# Nanobody side chains at the surface of a bacterial metal-binding protein

The target was a metal-binding protein from Pseudomonadota: MNRIRCIAITLALPLMATGHNAFATDIEINVAKTPTCGCCTAWVDHLKDRGFNVETRDVTHAELNNIKAKMDIGPGLASCHTAVVDNYFIEGHVHANEIRSLIEDAPNARGLTVPGMPIGSPGMEMGDERDAYETLLVKHDGATETYREHR

The starting nanobody, numbered sequentially rather than by an antibody scheme, was: QVQLVESGGGLVQAGGSLRLSCAASGRTFSLSTMGWFRRAPGKEREFVATIRLDDEVTFYTDSVKGRFTISRDHAKNTVSLQMNSLRPEDTAVYYCAADRVSILSRYEFIYDYWGQGTRVTVSA

Computed backbone of the complex, before any changes:
Amino acid sequence: MNRIRCIAITLALPLMATGHNAFATDIEINVAKTPTCGCCTAWVDHLKDRGFNVETRDVTHAELNNIKAKMDIGPGLASCHTAVVDNYFIEGHVHANEIRSLIEDAPNARGLTVPGMPIGSPGMEMGDERDAYETLLVKHDGATETYREHR
Amino acid sequence: QVQLVESGGGLVQAGGSLRLSCAASGRTFSLSTMGWFRRAPGKEREFVATIRLDDEVTFYTDSVKGRFTISRDHAKNTVSLQMNSLRPEDTAVYYCAADRVSILSRYEFIYDYWGQGTRVTVSA
């Protein structure tokens, strides 16, 4: 077995596998929700499970409404929780992958919304029932366009 | 209304320290967050640090972590930025910002109230 004996233990190149750690930064997201919102908590867990650094703030319904008003999130765009990441609001049960795509695409926009609480959206999994819904990109003038369809 | 007045800016050598203060007046009981932004010559204004006033949770931009500390004075309507190990690239006008909502953000669109700024110059 001449090849095996010539193989180098000598090659302990120290751990080139270390090259990834310093540049992977978890996305920081700040979430406002009411204390008793179970689906909000489930959405937060969905993000944590997918590598987000999530800071949550339990607020009153009145304060949550004030946060939405400040971000110009009208009733037709509103959901049960409101979050901020980078330059964007994230309203409602937006999937972690959509948030990553938003940050990567970096559109000139206000944020994303999934209005309401569609069954089957992240944090709203209720058996095998699924609503069709859209994730909407909200532009600076308040107009919306489809960011992603969910069927 | 709320008014914000910064103080503590000046000229300092690289490696030195400065402490900025932001005094809030008016209806300050409604404030929930305060922070610092800065504008370097020829650049856009950028986030430095923010603090939520009731629980003192903080965020910092990466370039100042470990060197700058944002804190709330015991007077409760004053926020300070302790700046250590200053570098020439920290040269900027520093602005205090504040808002009534309690969601923390590094993005200036959240903040409704702004000071006029205080100049910090860090010489080599």

All structures and binding outcomes described here were computed predictions, not measurements.

## CDR3 and CDR2 against the target's strands

Leucine in place of Ile103, in the binder's CDR3, weakened the modelled interaction relative to the starting design, which was the initial reference. Ile103 had rested against Asn30, Ala83 and Val84 on the target's strands, whereas the leucine design could not be placed reliably. The two side chains are equally large and similarly hydrophobic, so the site probably preferred the shape of isoleucine, which branches closer to the backbone.

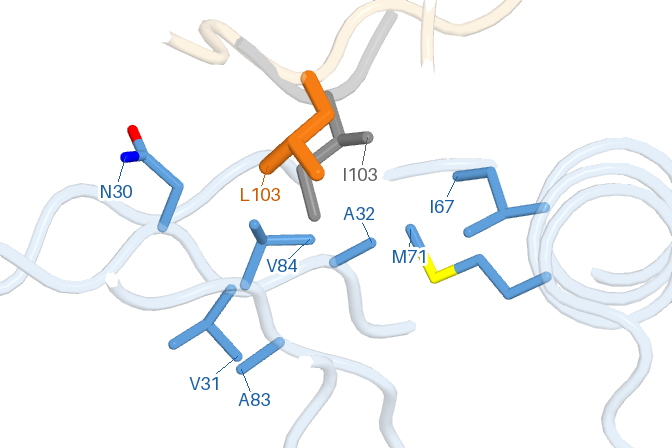
Leucine (orange) in place of Ile103 (gray), laid onto the reference pose, with target residues in blue, including Asn30, Ala83 and Val84. Here and below, any dashes link polar atoms that lie close in one sampled model; the text follows the consensus of the predictions, so the two can differ.

Asparagine in place of Arg100, also in CDR3, left predicted binding about the same, and the change was not kept. Neither side chain held a steady contact with the target, which may explain why the positive charge was dispensable. The binder's neighbouring Asp99 stopped packing against target Lys70, at no evident cost.

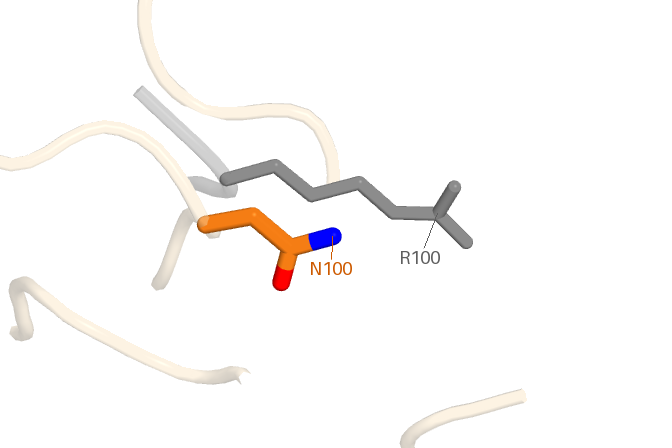
Asparagine in place of Arg100, with no target residue near enough to be drawn.

In CDR2, asparagine in place of Arg52 was expected to reduce affinity. The arginine had formed a salt bridge with target Glu55 and lain against target Arg57, despite their like charges. With asparagine, no dependable pose emerged. A short, neutral amide could not supply that salt bridge, which had presumably been worth more than the nearby repulsion cost.

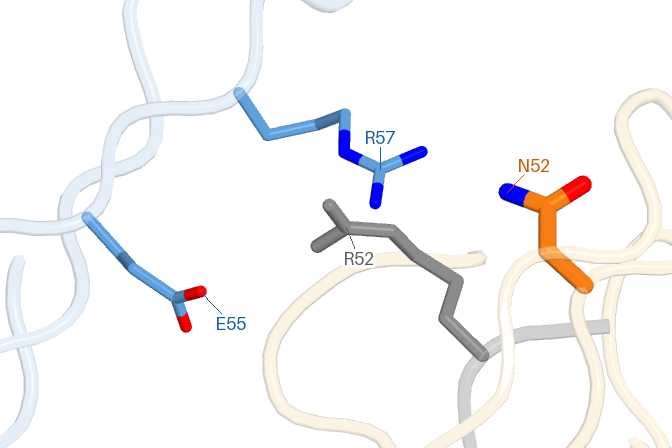
Asparagine in place of Arg52, beside target Glu55 and Arg57.

## CDR3 across the loops, strands and helix

Lysine in place of Phe109, further along CDR3, gave a predicted gain and became part of the reference. The phenylalanine had leaned on target Asn87, while the lysine formed a salt bridge with Asp72 in a target loop. Elsewhere, binder Val101 gained contact with target Glu63, and binder Ser102 with target Arg57. The binder lost the packing of Asp99 on target Lys70 and the salt bridge from Arg106 to target Glu28. The new charge pair was the likeliest source of the gain, though these rearrangements may have contributed.

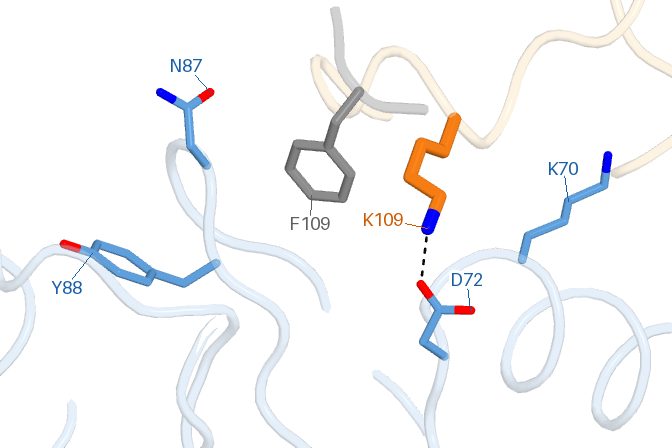
Lysine in place of Phe109, with target Lys70, Asp72, Asn87 and Tyr88.

With phenylalanine in place of Leu104, in the middle of CDR3, predicted binding was weaker. Leucine's only steady contact had been a backbone hydrogen bond to target Asn30. The ring reached a broad patch that included target Ile67, Met71 and Val84, but the pose shifted. Binder Asp54 lost its salt bridge to target Arg57, and binder Phe59 and Lys65 came away from target Glu28. Accommodating the ring apparently cost more than its packing returned.

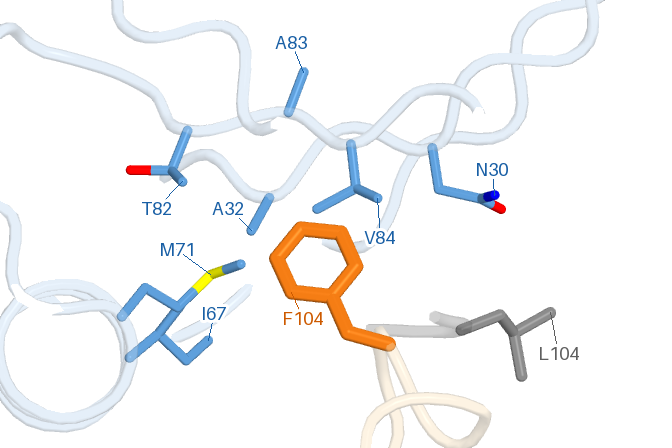
Phenylalanine in place of Leu104, among target residues including Asn30, Ile67, Met71 and Val84.

The next design had serine in place of Asp99 and asparagine in place of Arg100. The modelled interaction got stronger, and both CDR3 changes were carried forward. Position 99 gave up its salt bridge to target Lys70 and now only grazed that residue. Where Arg100 had merely brushed target Glu63, Asn100 hydrogen-bonded to Asn66 and Lys70 on the target's helix. The same asparagine had made no difference alone in the starting design, so its value may have depended on Ser99 or Lys109. Serine was never tried alone, and the credit could not be divided.

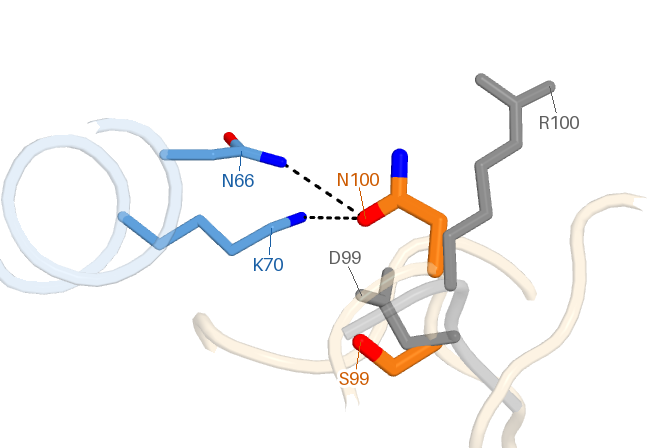
Serine in place of Asp99 and asparagine in place of Arg100, with target Asn66 and Lys70.

## The strand surface around target Asn30

Lysine in place of Leu104 brought a predicted loss. It kept the backbone hydrogen bond to target Asn30, added a side-chain bond to it, and formed salt bridges with target Glu28 and Glu55. However, the binder's framework Lys65 lost its own bridge to Glu28, and binder Val101 and Ile110 lost packing on target Asn66 and Lys70, respectively. The new lysine may have competed for an acid that already had a partner.

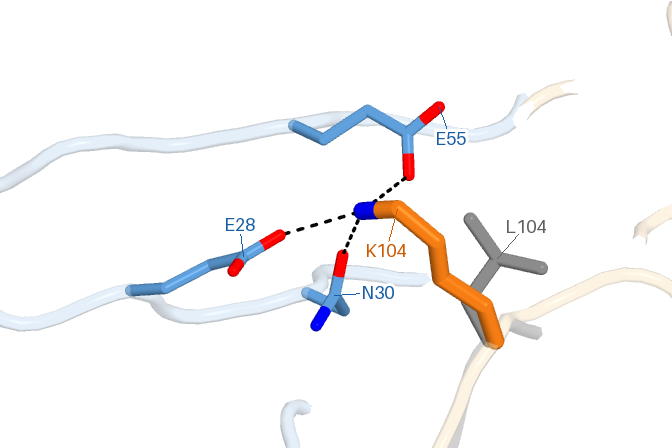
Lysine in place of Leu104, with target Glu28, Asn30 and Glu55.

Aspartate in place of Leu104 made predicted binding far weaker. Its side chain hydrogen-bonded to target Asn30 and touched target Val84, but the backbone bond was gone. Binder Phe59 and Lys65 again left target Glu28, although binder Arg106 picked up a salt bridge there. A carboxylate was probably costly beside both the target's hydrophobic Val84 and its acidic Glu55.

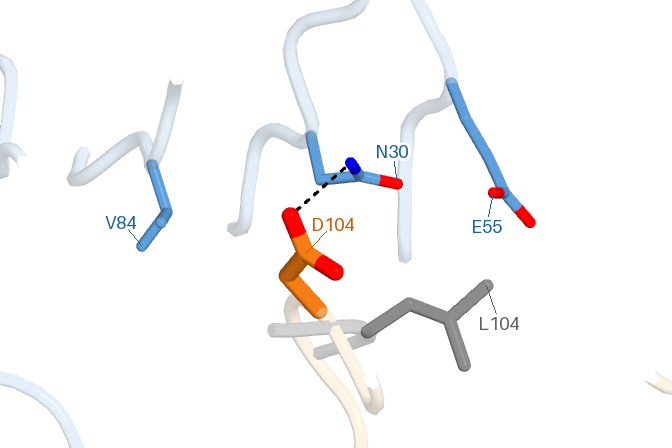
Aspartate in place of Leu104, with target Asn30, Glu55 and Val84.

## The patch around target Glu55 and Arg57

Isoleucine in place of Val57 in CDR2, together with asparagine in place of Ser102 in CDR3, produced a large predicted loss. The valine had touched target Glu55, but isoleucine found no steady partner. The serine had hydrogen-bonded to target Arg57 and Glu63, while asparagine kept only the packing on Arg57. Binder Asn100 and Val101 also lost contacts with the target's helix. Disruption of the serine's bonds was a plausible cause, but neither change was tested separately.

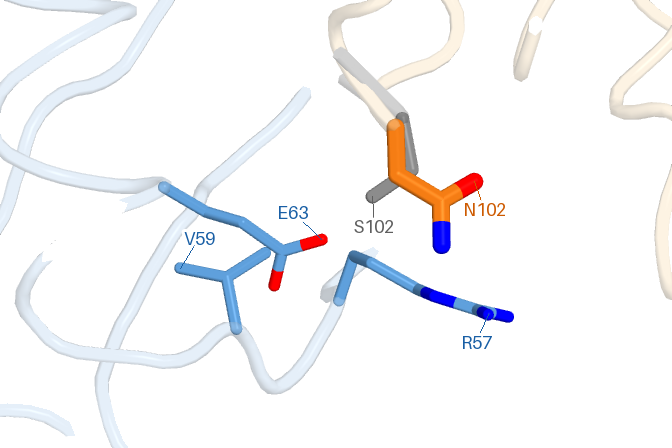
Asparagine in place of Ser102, with target Arg57, Val59 and Glu63.

Glycine in place of Arg52 was expected to reduce affinity sharply. No side chain remained to pair with target Glu55 or lie along target Arg57, and the binder's placement became uncertain. As with asparagine earlier, this suggested a need for arginine's reach and charge. Glycine may also have made CDR2 more flexible.

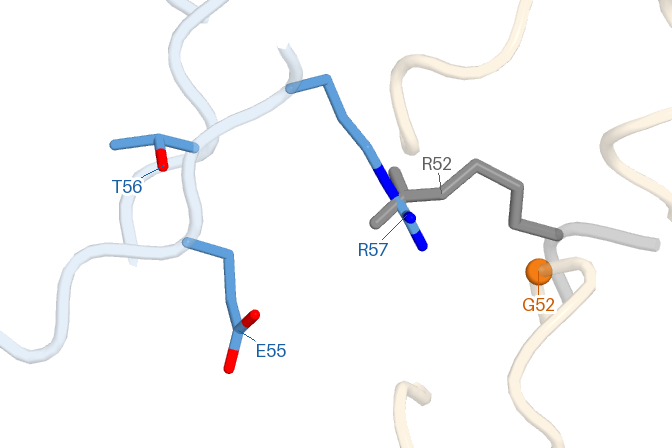
Glycine in place of Arg52, with target Glu55, Thr56 and Arg57.

## The target's helix and neighbouring strands

With tryptophan in place of Ile110, late in CDR3, the modelled interaction became much weaker. Like isoleucine, tryptophan lay against target Lys70 and Met71, and it also made a backbone hydrogen bond to Lys70. Yet binder Asn100 lost its bond to target Asn66, and binder Val101 and Ser102 lost packing on target Glu63 and Arg57, respectively. The bulky indole seemed to fit only by disturbing the earlier part of the loop.

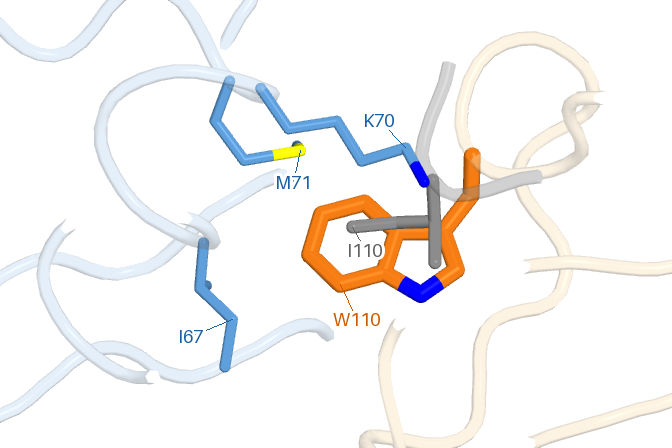
Tryptophan in place of Ile110, with target Ile67, Lys70 and Met71.

Valine in place of Leu104 weakened predicted binding. The backbone hydrogen bond to target Asn30 survived, so the residue's own contacts did not explain the result. Binder Ile103 lost touch with target Ala32, and binder Ile110 with target Met71. Since aromatic, basic, acidic and smaller replacements had all fared worse, leucine may have served mainly to keep the surrounding contacts in position.

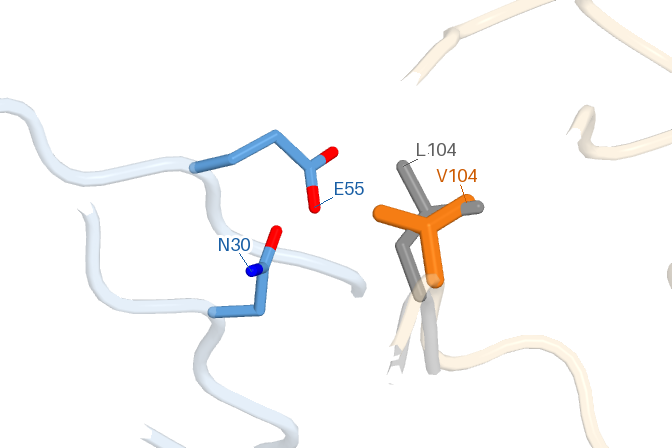
Valine in place of Leu104, with target Asn30 and Glu55.

Glutamate in place of Ile110 led to a large predicted loss. An acid might have paired with target Lys70, but the model settled on no reliable arrangement. Isoleucine had packed against that lysine and target Met71, both of which offer long nonpolar stretches. Taken with the tryptophan result, this pointed to a site suited to a hydrophobic side chain of moderate size.

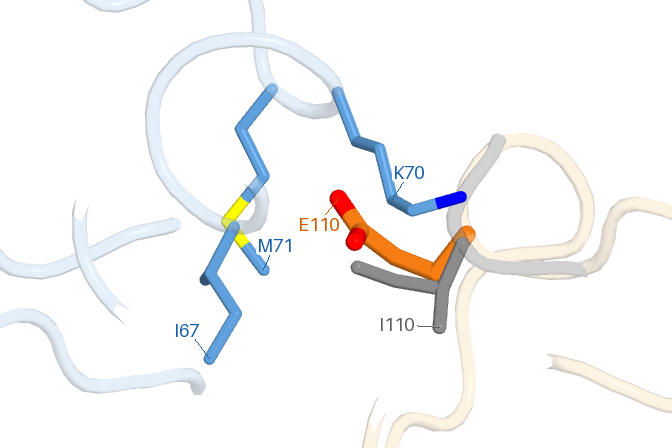
Glutamate in place of Ile110, laid onto the reference pose, with target Ile67, Lys70 and Met71.

## Target Arg57 and the loop around Asn87

Phenylalanine in place of Asp55 in CDR2, combined with tyrosine in place of Ser102, greatly weakened the modelled interaction. The aspartate had formed a salt bridge with target Arg57, and the serine had hydrogen-bonded to both that arginine and target Glu63. The new design had no trustworthy pose to inspect. Large rings probably suited this polar patch poorly, though either change could have been responsible.

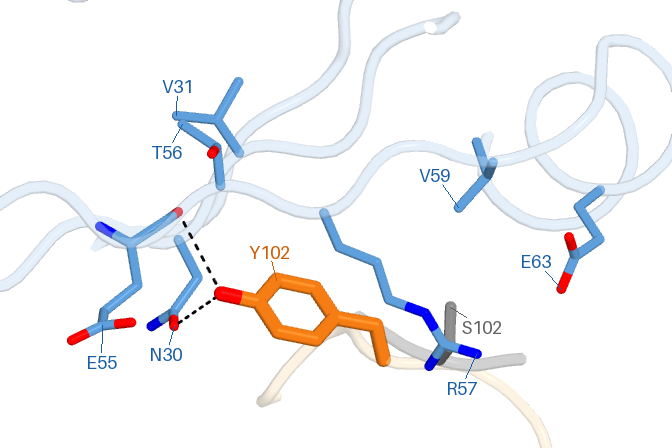
Tyrosine in place of Ser102, among target residues including Glu55, Arg57, Val59 and Glu63.

Isoleucine in place of Tyr107, in CDR3, was expected to enhance affinity greatly, and this design became the reference. The tyrosine had lain against target Met71 and Phe89, whereas isoleucine settled onto target Val84, Asn87 and Tyr88. The compact, branched side chain probably fitted this junction of strand and loop better than the ring had fitted its own spot. The predicted gain came even though binder Lys109 now sat near the like charge of target Arg110.

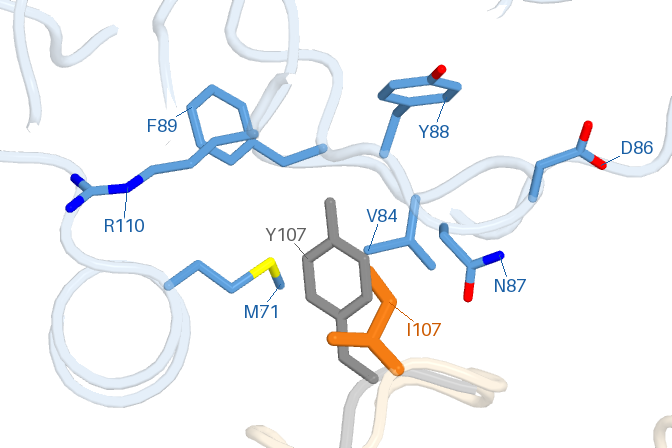
Isoleucine in place of Tyr107, with target residues including Met71, Val84, Asn87, Tyr88 and Phe89.

Glutamine in place of Asp54, in CDR2, resulted in weaker predicted binding and was not kept. The salt bridge to target Arg57 became a hydrogen bond from a neutral amide. Because the partner stayed the same, the negative charge itself appeared to matter.

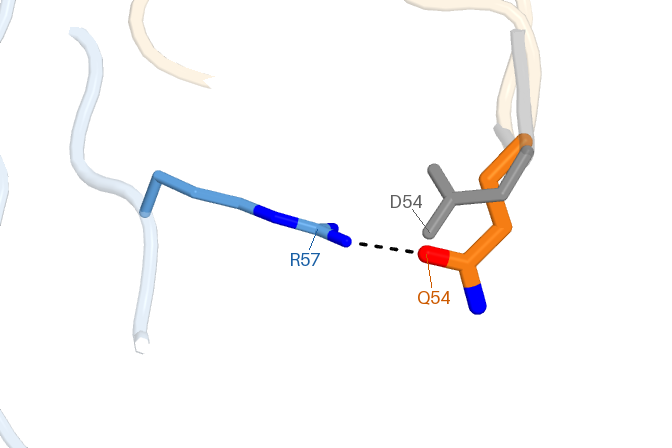
Glutamine in place of Asp54, beside target Arg57.

## The whole interface

The best design had serine in place of Asp99, asparagine in place of Arg100, isoleucine in place of Tyr107 and lysine in place of Phe109. Its predicted binding was far stronger than that of the starting nanobody, and its interface was modelled with confidence.

Its sequence was: QVQLVESGGGLVQAGGSLRLSCAASGRTFSLSTMGWFRRAPGKEREFVATIRLDDEVTFYTDSVKGRFTISRDHAKNTVSLQMNSLRPEDTAVYYCAASNVSILSRIEKIYDYWGQGTRVTVSA

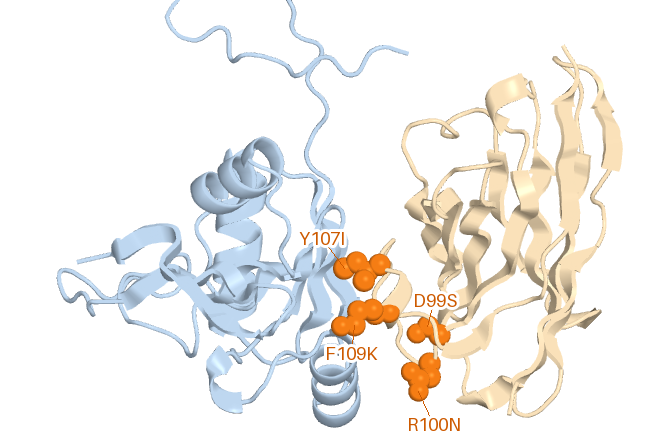
The whole complex, with the target in pale blue, the binder in pale orange and the side chains that differ from the start as orange spheres.

In CDR3, the predictions favored branched hydrophobic side chains of moderate size: Ile103 against target Ala32, Ile67 and Val84, Ile107 against target Val84 and Tyr88, and Ile110 against target Lys70 and Met71. Leucine remained the preferred residue at binder position 104. Along the target's helix, the favored design used small polar residues, with Ser99 accompanying the hydrogen-bonding Asn100 and Ser102.

Around these, the predictions favored complementary charges: binder Arg52 with target Glu55, binder Asp54 and Asp55 with target Arg57, and binder Lys109 with target Asp72. They argued against neutralizing the CDR2 charges, against rings or charges at binder positions 104 and 110, and, less certainly, against enlarging Ser102. Extra contacts at one position tended not to improve predicted binding when they loosened the rest of the interface.